Target (HPt domain-containing protein from Harpellales): MQDSEILDHNIFNQLVEMDDDEHVFLSQLILNYFKHAETTFDKIRYCINTGDLDQLSRLGHSLKGSSASIGLTRMKQACERLQVLGKYKEQVDSNMPDEYLIEAAKIELKATEIEYKRVEEMFIYFFENQ
Starting binder (a nanobody, numbered sequentially along the chain shown): QVQLVESGGGLVQAGGSLRLSCTASGRTNSLYAIAWFRQAPGKERDRVSAISLLRNRTWYHDSVKGRFTISRDNAKNTVYLQMNSLKPEDTAVYYCAANDNLLPNKESSYPYWGQGTQVTVSS

Here is the predicted structure of the unmutated complex.
Amino acid sequence: MQDSEILDHNIFNQLVEMDDDEHVFLSQLILNYFKHAETTFDKIRYCINTGDLDQLSRLGHSLKGSSASIGLTRMKQACERLQVLGKYKEQVDSNMPDEYLIEAAKIELKATEIEYKRVEEMFIYFFENQ
Amino acid sequence: QVQLVESGGGLVQAGGSLRLSCTASGRTNSLYAIAWFRQAPGKERDRVSAISLLRNRTWYHDSVKGRFTISRDNAKNTVYLQMNSLKPEDTAVYYCAANDNLLPNKESSYPYWGQGTQVTVSS
């Protein structure tokens, strides 16, 4: 089935198998993801405040790729929704008012940050128990 | 590369207080956490307290919980350890250490270290 899981274990376990016995590589990879996500959220807030939908889409795409590469299924989906909002006028309706898309992006960013918090807590707990 | 400089150690009577400081310089944007370790003569070095730089999450060893407080001043790139209600058992060399990974393991997960500062608590 099928609920979207927080973490795709097939992808993540492949990363664990590449890791050394102390998990230094994996923990640095996840730390780099945290820094990328935090920076990306700040940049997305700026894009929302300035109305830069094109940059919103690029930032959503970037974090989506990073999330996918470590198996974060829900983060990937959330970032994809941000990407789609930024491309909405290009892909769906070129007459959609920007203010509507910006309000939707604010709501989606909050939801994305909630999911990110769950991911952060999951990984910190995992590494604390190694 | 990161450099850490501790200050604030010294001699204090039991029940007294000291504040240790750890100032980081260099490529500090790579860091995740700064921790205080201590080592008494003849004993293993133990982590006393830690603070993550990402969300200011804190951790305390049970022996110091309620007496020690770790905090951070981002503007000064400095982490503090406020040590209250000091006991002779707190006597040790205190080291500031920092890591660039998420491992909460022993000192081997911390690649950057200060030179240490002596804290002596007299009865």

All structures and binding outcomes described here were computed, not measured, and any of them could be wrong.

### Mutant 1: positions 54 and 55

The double mutant leucine 54 to valine plus arginine 55 to isoleucine probably bound the target far worse than the parent sequence. In the parent, both residues sat in CDR2. Leu54 packed against the target's Phe34, while Arg55 formed salt bridges with the target's Glu38 and Glu120, despite lying near the like-charged Lys117. No reliable placement was obtained for either new side chain. The likeliest reason is charge: isoleucine cannot pair with two glutamates. The part played by Val54 could not be separated. The parent sequence was kept.

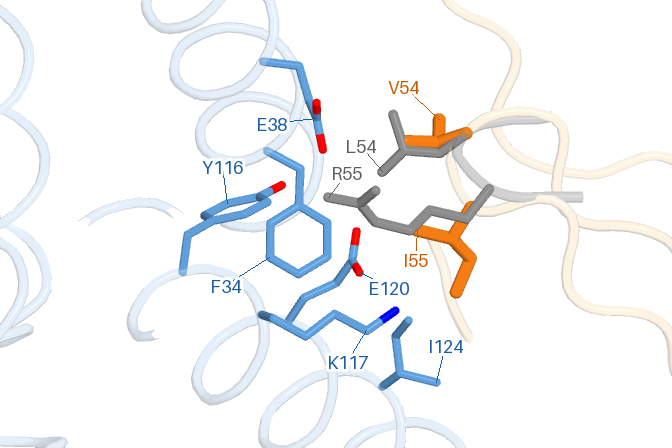
Leucine 54 to valine and arginine 55 to isoleucine, laid onto the parent pose, with old side chains in gray, new ones in orange and target residues, including Phe34, Glu38 and Glu120, in blue. Here and below, any dashes link polar atoms that lie close in one sampled model; only those that persist from model to model count as bonds in the text.

### Mutant 2: positions 102 and 103

Leucine 102 to glycine, made together with leucine 103 to lysine, probably impaired binding severely. These neighbors lay in CDR3. Leu102 had packed among the target's Ser27, Ile30, Leu31, Phe34 and Phe127, and Leu103 had rested on His23, Val24, Ser27 and Phe127. The modelled interface of the mutant was too uncertain to read. Presumably a largely nonpolar surface lost its partners, since glycine has no side chain to offer and lysine brings a charge. Neither edit was carried forward.

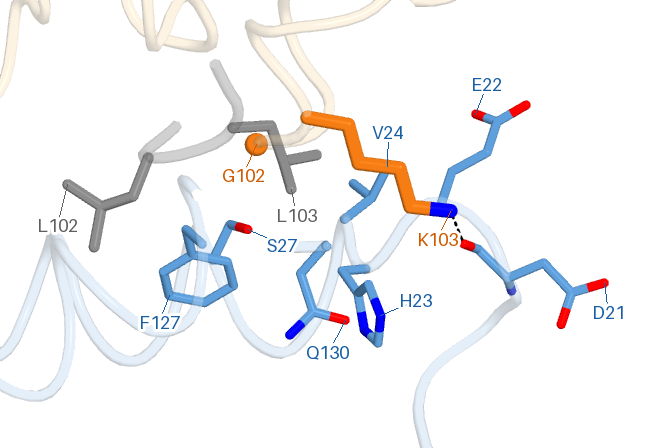
Leucine 102 to glycine and leucine 103 to lysine, near target residues His23, Val24, Ser27 and Phe127.

### Mutant 3: positions 54 and 104

Leucine 54 to methionine with proline 104 to isoleucine appeared beneficial to binding, by prediction. Met54 still packed on the target's Phe34, and Ile104, in CDR3, still packed on Glu128, as Pro104 had. Elsewhere, the binder's Trp59 gained a contact with Glu128, and the backbone of Leu102 gained a hydrogen bond to Ser27. Methionine is nonpolar and flexible, which may have suited the aromatic Phe34, but the two edits were not tested apart. Both entered the parent sequence.

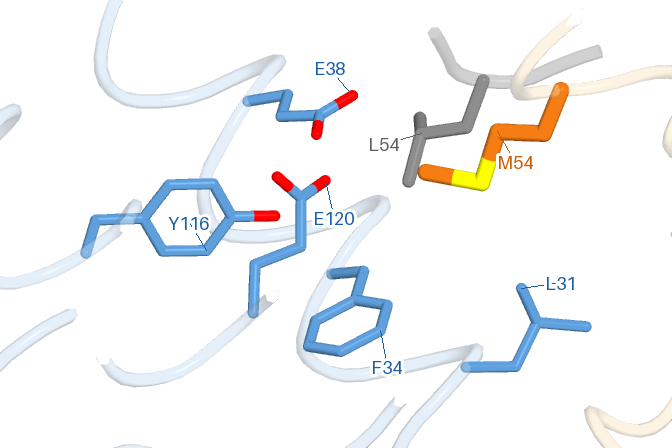
Leucine 54 to methionine, near target residues Phe34, Glu38 and Glu120.

### Mutant 4: positions 32 and 105

Following tyrosine 32 to histidine and asparagine 105 to leucine, the target was expected to be bound far worse than by the parent sequence. His32, in CDR1, kept the packing on the target's Leu31 that Tyr32 had made. In CDR3, the side chain of Asn105 had hydrogen-bonded to the backbone of Glu128, whereas Leu105 made only slight contact there. The backbone bond from Asn29 to the target's Lys35 and the Trp59 contact with Glu128 also disappeared, while Arg55 gained packing on Ile124. The loss probably owed something to leucine's inability to hydrogen-bond through its side chain. Both edits were dropped.

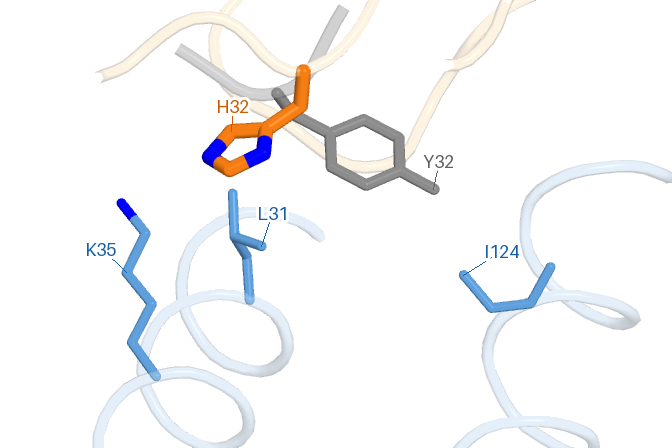
Tyrosine 32 to histidine, near target residues Leu31, Lys35 and Ile124.

### Mutant 5: positions 32 and 102

The predicted verdict on tyrosine 32 to lysine combined with leucine 102 to arginine was strongly reduced binding. Tyr32 had packed on the target's Leu31, and Leu102 had occupied its nonpolar site while its backbone bonded to Ser27. The new contacts could not be modelled with any certainty. Both edits placed a positive charge against mainly nonpolar target residues, a plausible reason for the result, though not one that divides the blame. The parent sequence stood.

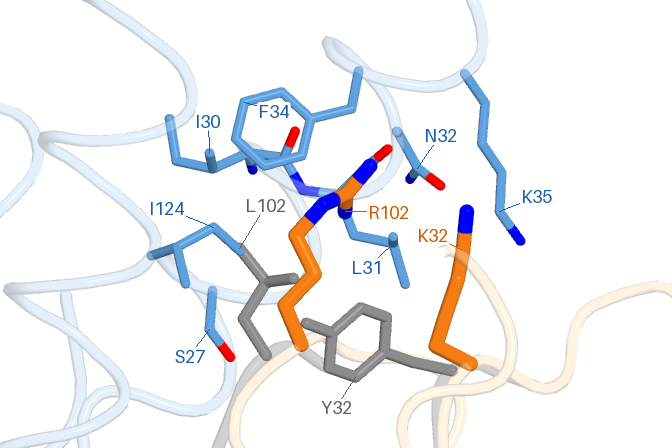
Tyrosine 32 to lysine and leucine 102 to arginine, laid onto the parent pose, near target residues Leu31, Phe34 and Lys35.

### Mutant 6: positions 101, 102 and 103

The triple mutant asparagine 101 to serine, leucine 102 to glycine and leucine 103 to serine probably bound the target far worse. In the parent, Asn101 packed on the target's Ser27 and Gln28, Leu102 filled the site around Phe34 and Phe127, and Leu103 lay on Val24, Ser27, Phe127 and Gln130. No trustworthy replacement contacts emerged. Exchanging two leucines for smaller residues probably stripped away nonpolar contact; the effect of Ser101 remained unknown. None of the three was retained.

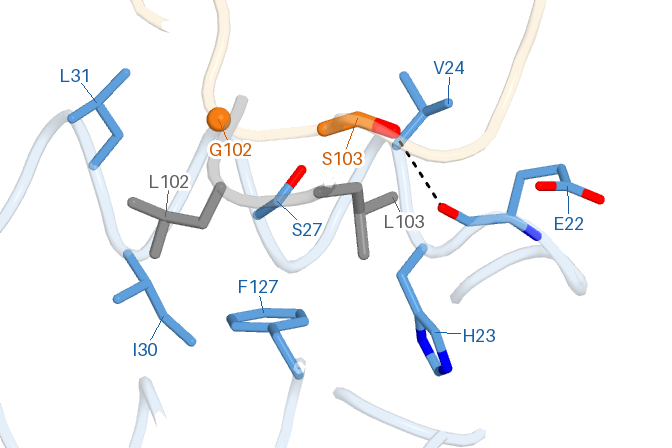
Leucine 102 to glycine and leucine 103 to serine, near target residues Val24, Ser27, Leu31 and Phe127.

### Mutant 7: positions 30 and 55

Serine 30 to isoleucine, paired with arginine 55 to lysine, was predicted to improve binding. Residue 30, in CDR1, brushed the target's Leu31 and Lys35 both before and after. Arg55 had by then been bridging only Glu120, whereas Lys55 bridged both Glu38 and Glu120, still near Lys117. The second ion pair may account for the predicted gain, but a contribution from Ile30 could not be excluded. Both edits joined the parent sequence.

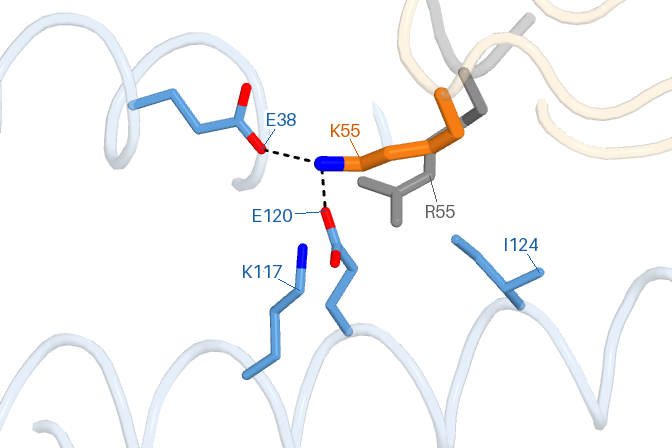
Arginine 55 to lysine, near target residues Glu38, Lys117 and Glu120.

### Mutant 8: positions 31, 54 and 102

Leucine 31 to valine, methionine 54 to valine and leucine 102 to arginine together appeared highly detrimental to predicted binding. Leu31, in CDR1, had only grazed the target's Lys35, Met54 had packed on Phe34, and Leu102 had held the nonpolar site and the backbone bond to Ser27. The mutant's own contacts were left unresolved. Arginine's charge was probably a poor match for the site of Leu102, though the two valines were never isolated. All three were discarded.

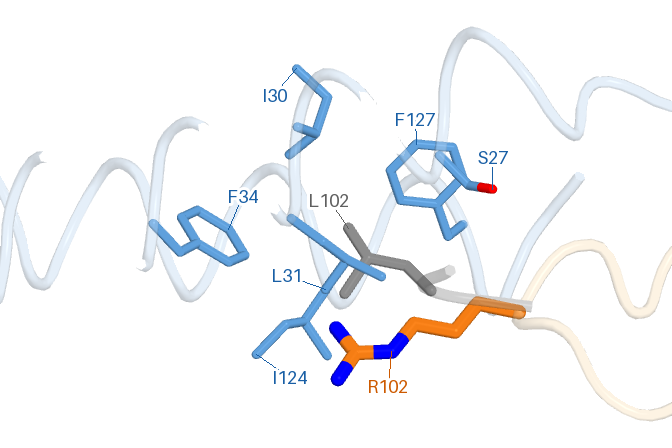
Leucine 102 to arginine, near target residues Ile30, Leu31, Phe34 and Phe127.

### Mutant 9: positions 54 and 106

Following methionine 54 to serine and lysine 106 to tyrosine, the target was expected to be bound far less well than by the parent sequence. Met54 had packed on the target's Phe34; Ser54 made no lasting contact with the target. In CDR3, Lys106 had lightly touched Glu22, while Tyr106 packed on Gln130. Lys55 also lost its salt bridge with Glu38. Serine was probably too small and polar to replace methionine against Phe34. The parent sequence was unchanged.

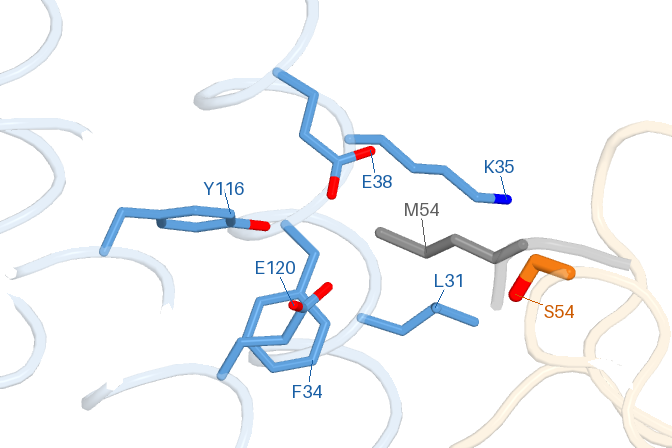
Methionine 54 to serine, near target residues Phe34, Lys35 and Glu38.

### Mutant 10: positions 54, 100 and 102

The predicted verdict on methionine 54, aspartate 100 and leucine 102, all changed to phenylalanine, was severely reduced binding. Met54 had packed on the target's Phe34, Asp100 had hydrogen-bonded to Gln28 from CDR3, and Leu102 had filled its nonpolar site. The model gave no dependable position for the three aromatic side chains. Phenylalanine cannot replace aspartate's side-chain hydrogen bonding, and its bulk may not have suited the space Leu102 occupied. The three effects could not be told apart, and no edit was kept.

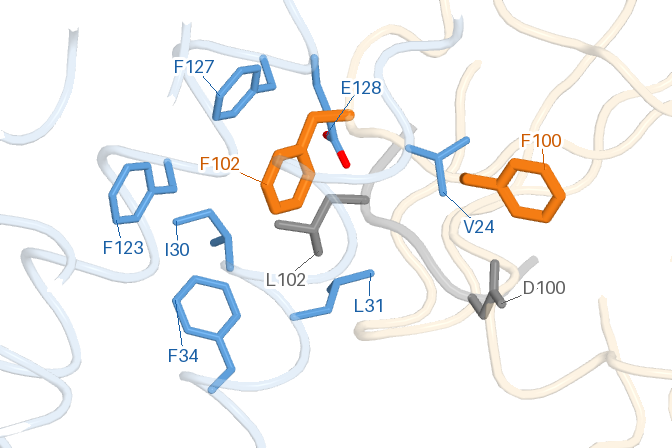
Aspartate 100 to phenylalanine and leucine 102 to phenylalanine, near target residues Leu31, Phe34 and Phe127.

### Mutant 11: positions 30, 57 and 102

The isoleucine 30 to leucine, arginine 57 to histidine and leucine 102 to valine mutant probably bound the target much worse. Ile30 had made only slight contact with the target, Arg57 in CDR2 had formed a salt bridge with Glu128, and Leu102 had packed in its usual site. The resulting interface could not be predicted with confidence. Histidine is a weaker base than arginine and valine is smaller than leucine, so either change could have contributed. The parent sequence remained.

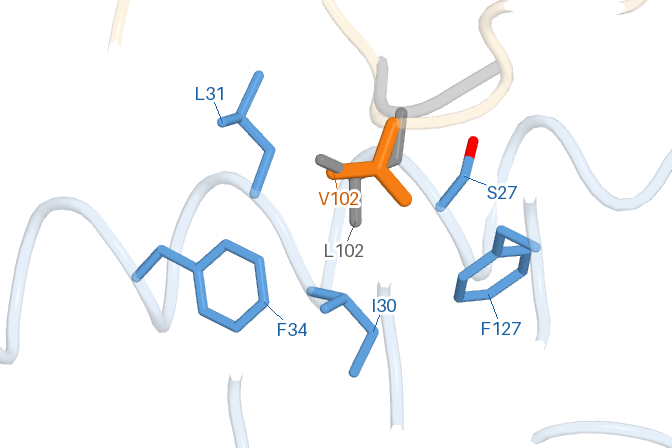
Leucine 102 to valine, near target residues Ser27, Ile30, Phe34 and Phe127.

### Mutant 12: positions 102 and 105

Leucine 102 to isoleucine, together with asparagine 105 to leucine, probably impaired binding greatly. Ile102 still packed on the target's Ser27, Ile30, Leu31 and Phe127 but lost Phe34 and the backbone bond to Ser27. Leu105 only skimmed Glu128, whose backbone Asn105 had hydrogen-bonded. Tyr32 gained a hydrogen bond to Glu128, and Lys55 lost its bridge to Glu38. Isoleucine's different shape may have fitted the site less well, but the lost asparagine bond was an equally plausible cause. Neither edit advanced.

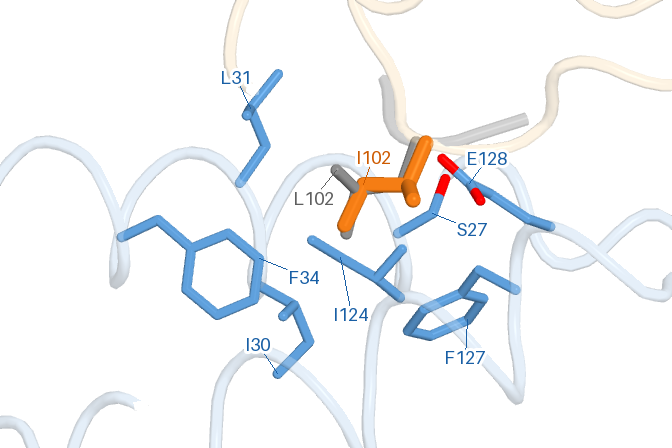
Leucine 102 to isoleucine, near target residues Ser27, Leu31, Phe34 and Phe127.

### Mutant 13: positions 29 and 99

Asparagine 29 to aspartate with asparagine 99 to isoleucine appeared beneficial to binding, by prediction. Asp29, in CDR1, kept the backbone hydrogen bond to the target's Lys35, and residue 99, in CDR3, had no steady target contact before or after. Leu103 gained Ser27 and Lys106 gained Gln130, while Trp59 lost Glu128 and Leu102 lost Ser27. These mixed shifts did not explain the predicted gain; a negative charge near Lys35 may have helped, though no salt bridge was modelled. Both edits were carried forward.

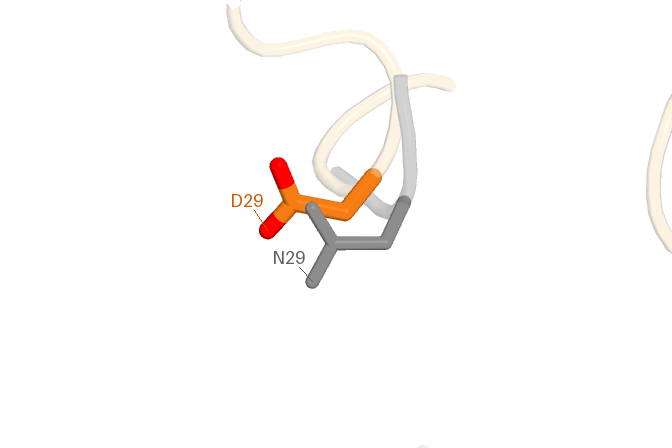
Asparagine 29 to aspartate, with no target residue close enough to be drawn.

### Mutant 14: positions 52, 106 and 109

Following serine 52 to threonine, lysine 106 to arginine and serine 109 to leucine, the target was expected to be bound better than by the parent sequence. Residue 52, in CDR2, had no steady contact with the target in either form. Lys106 had packed on Gln130 and hydrogen-bonded to its backbone; Arg106 kept the packing and gained a salt bridge with Glu22. Ser109 had made no steady contact, whereas Leu109 packed on Glu22 and Val24. Leu102 regained packing on Ser27 but lost its backbone bond there. The new ion pair and added nonpolar contact offered a reasonable explanation, without showing which mattered more. All three edits were adopted.

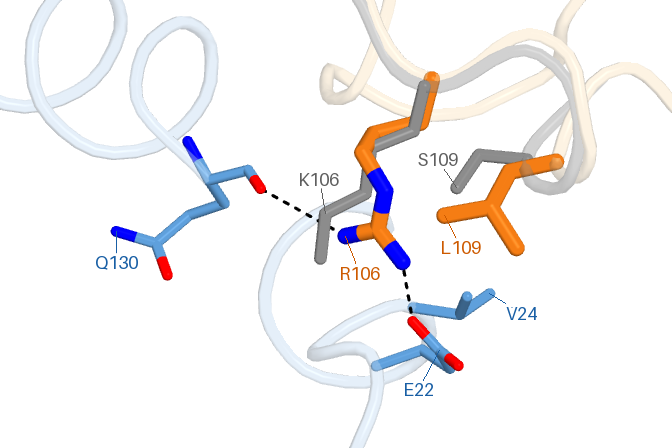
Lysine 106 to arginine and serine 109 to leucine, near target residues Glu22, Val24 and Gln130.

### Mutant 15: positions 57 and 100

The predicted verdict on arginine 57 to isoleucine with aspartate 100 to arginine was drastically reduced binding. Arg57 had bridged the target's Glu128, but Ile57 merely grazed Ile124. Asp100 had hydrogen-bonded to Gln28, and Arg100 only lightly touched Gln28 and Leu31. The backbone bond from Asp29 to Lys35 was lost as well. Removing the positive partner of Glu128 probably contributed, alongside the lost aspartate bond. The parent sequence was retained.

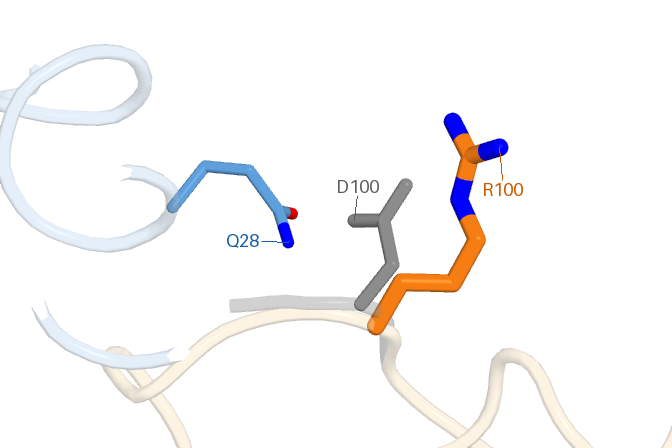
Aspartate 100 to arginine, near target residue Gln28.

### Mutant 16: positions 55 and 57

The lysine 55 to asparagine, arginine 57 to asparagine mutant probably bound the target worse than the parent sequence. Lys55 had bridged the target's Glu38 and Glu120, and Arg57 had bridged Glu128. Asn55 retained only a slight contact with Glu120, and Asn57 had none that lasted. Asparagine is neutral, so the loss of these ion pairs was the probable reason. Neither edit was kept.

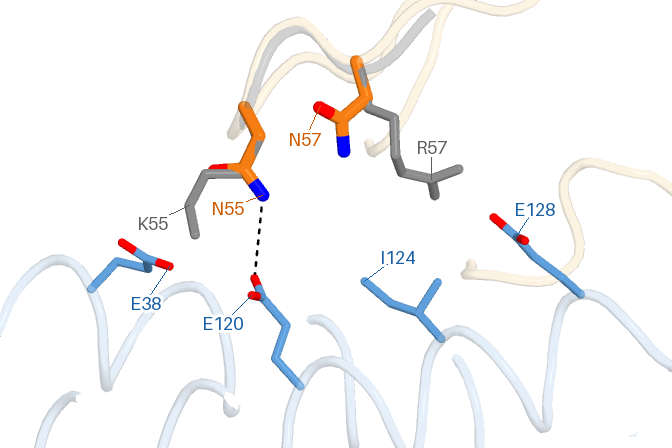
Lysine 55 to asparagine and arginine 57 to asparagine, near target residues Glu38, Glu120 and Glu128.

### Best design

The best design was the parent sequence as it stood after mutant 14, predicted to bind far better than the starting binder. It carried Asp29, Ile30, Thr52, Met54, Lys55, Ile99, Ile104, Arg106 and Leu109.

Final binder: QVQLVESGGGLVQAGGSLRLSCTASGRTDILYAIAWFRQAPGKERDRVSAITLMKNRTWYHDSVKGRFTISRDNAKNTVYLQMNSLKPEDTAVYYCAAIDNLLINRESLYPYWGQGTQVTVSS

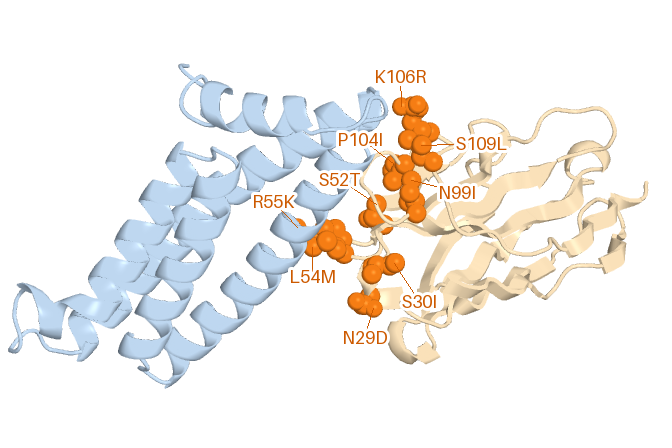
The whole final complex, with the target in pale blue, the binder in pale orange and the side chains that differ from the start as orange spheres.

### What this target wants from a binder

The predictions favored a nonpolar CDR3 center flanked by positive charges. Leucine was preferred at position 102, against the target's Ile30, Leu31, Phe34 and Phe127: glycine, arginine, phenylalanine, valine and isoleucine all accompanied large predicted losses, though always beside other edits. Leucine also looked best at 103, where lysine and serine fared badly in company. At 54, methionine against Phe34 was favored over valine, serine or phenylalanine, again never tested alone.

The target's glutamates called for basic partners: lysine at 55 for Glu38 and Glu120, arginine at 57 for Glu128, and arginine at 106 for Glu22. The predictions advise against neutral residues at 55 or 57. Polar side chains appeared worth keeping at 100 and 105, where aspartate and asparagine made hydrogen bonds, and Tyr32 seemed safest left alone, though its replacements were tried only in company. Isoleucine at 104 and leucine at 109 came with predicted gains, but their separate contributions remained untested, as did those of the edits at 29, 30, 52 and 99.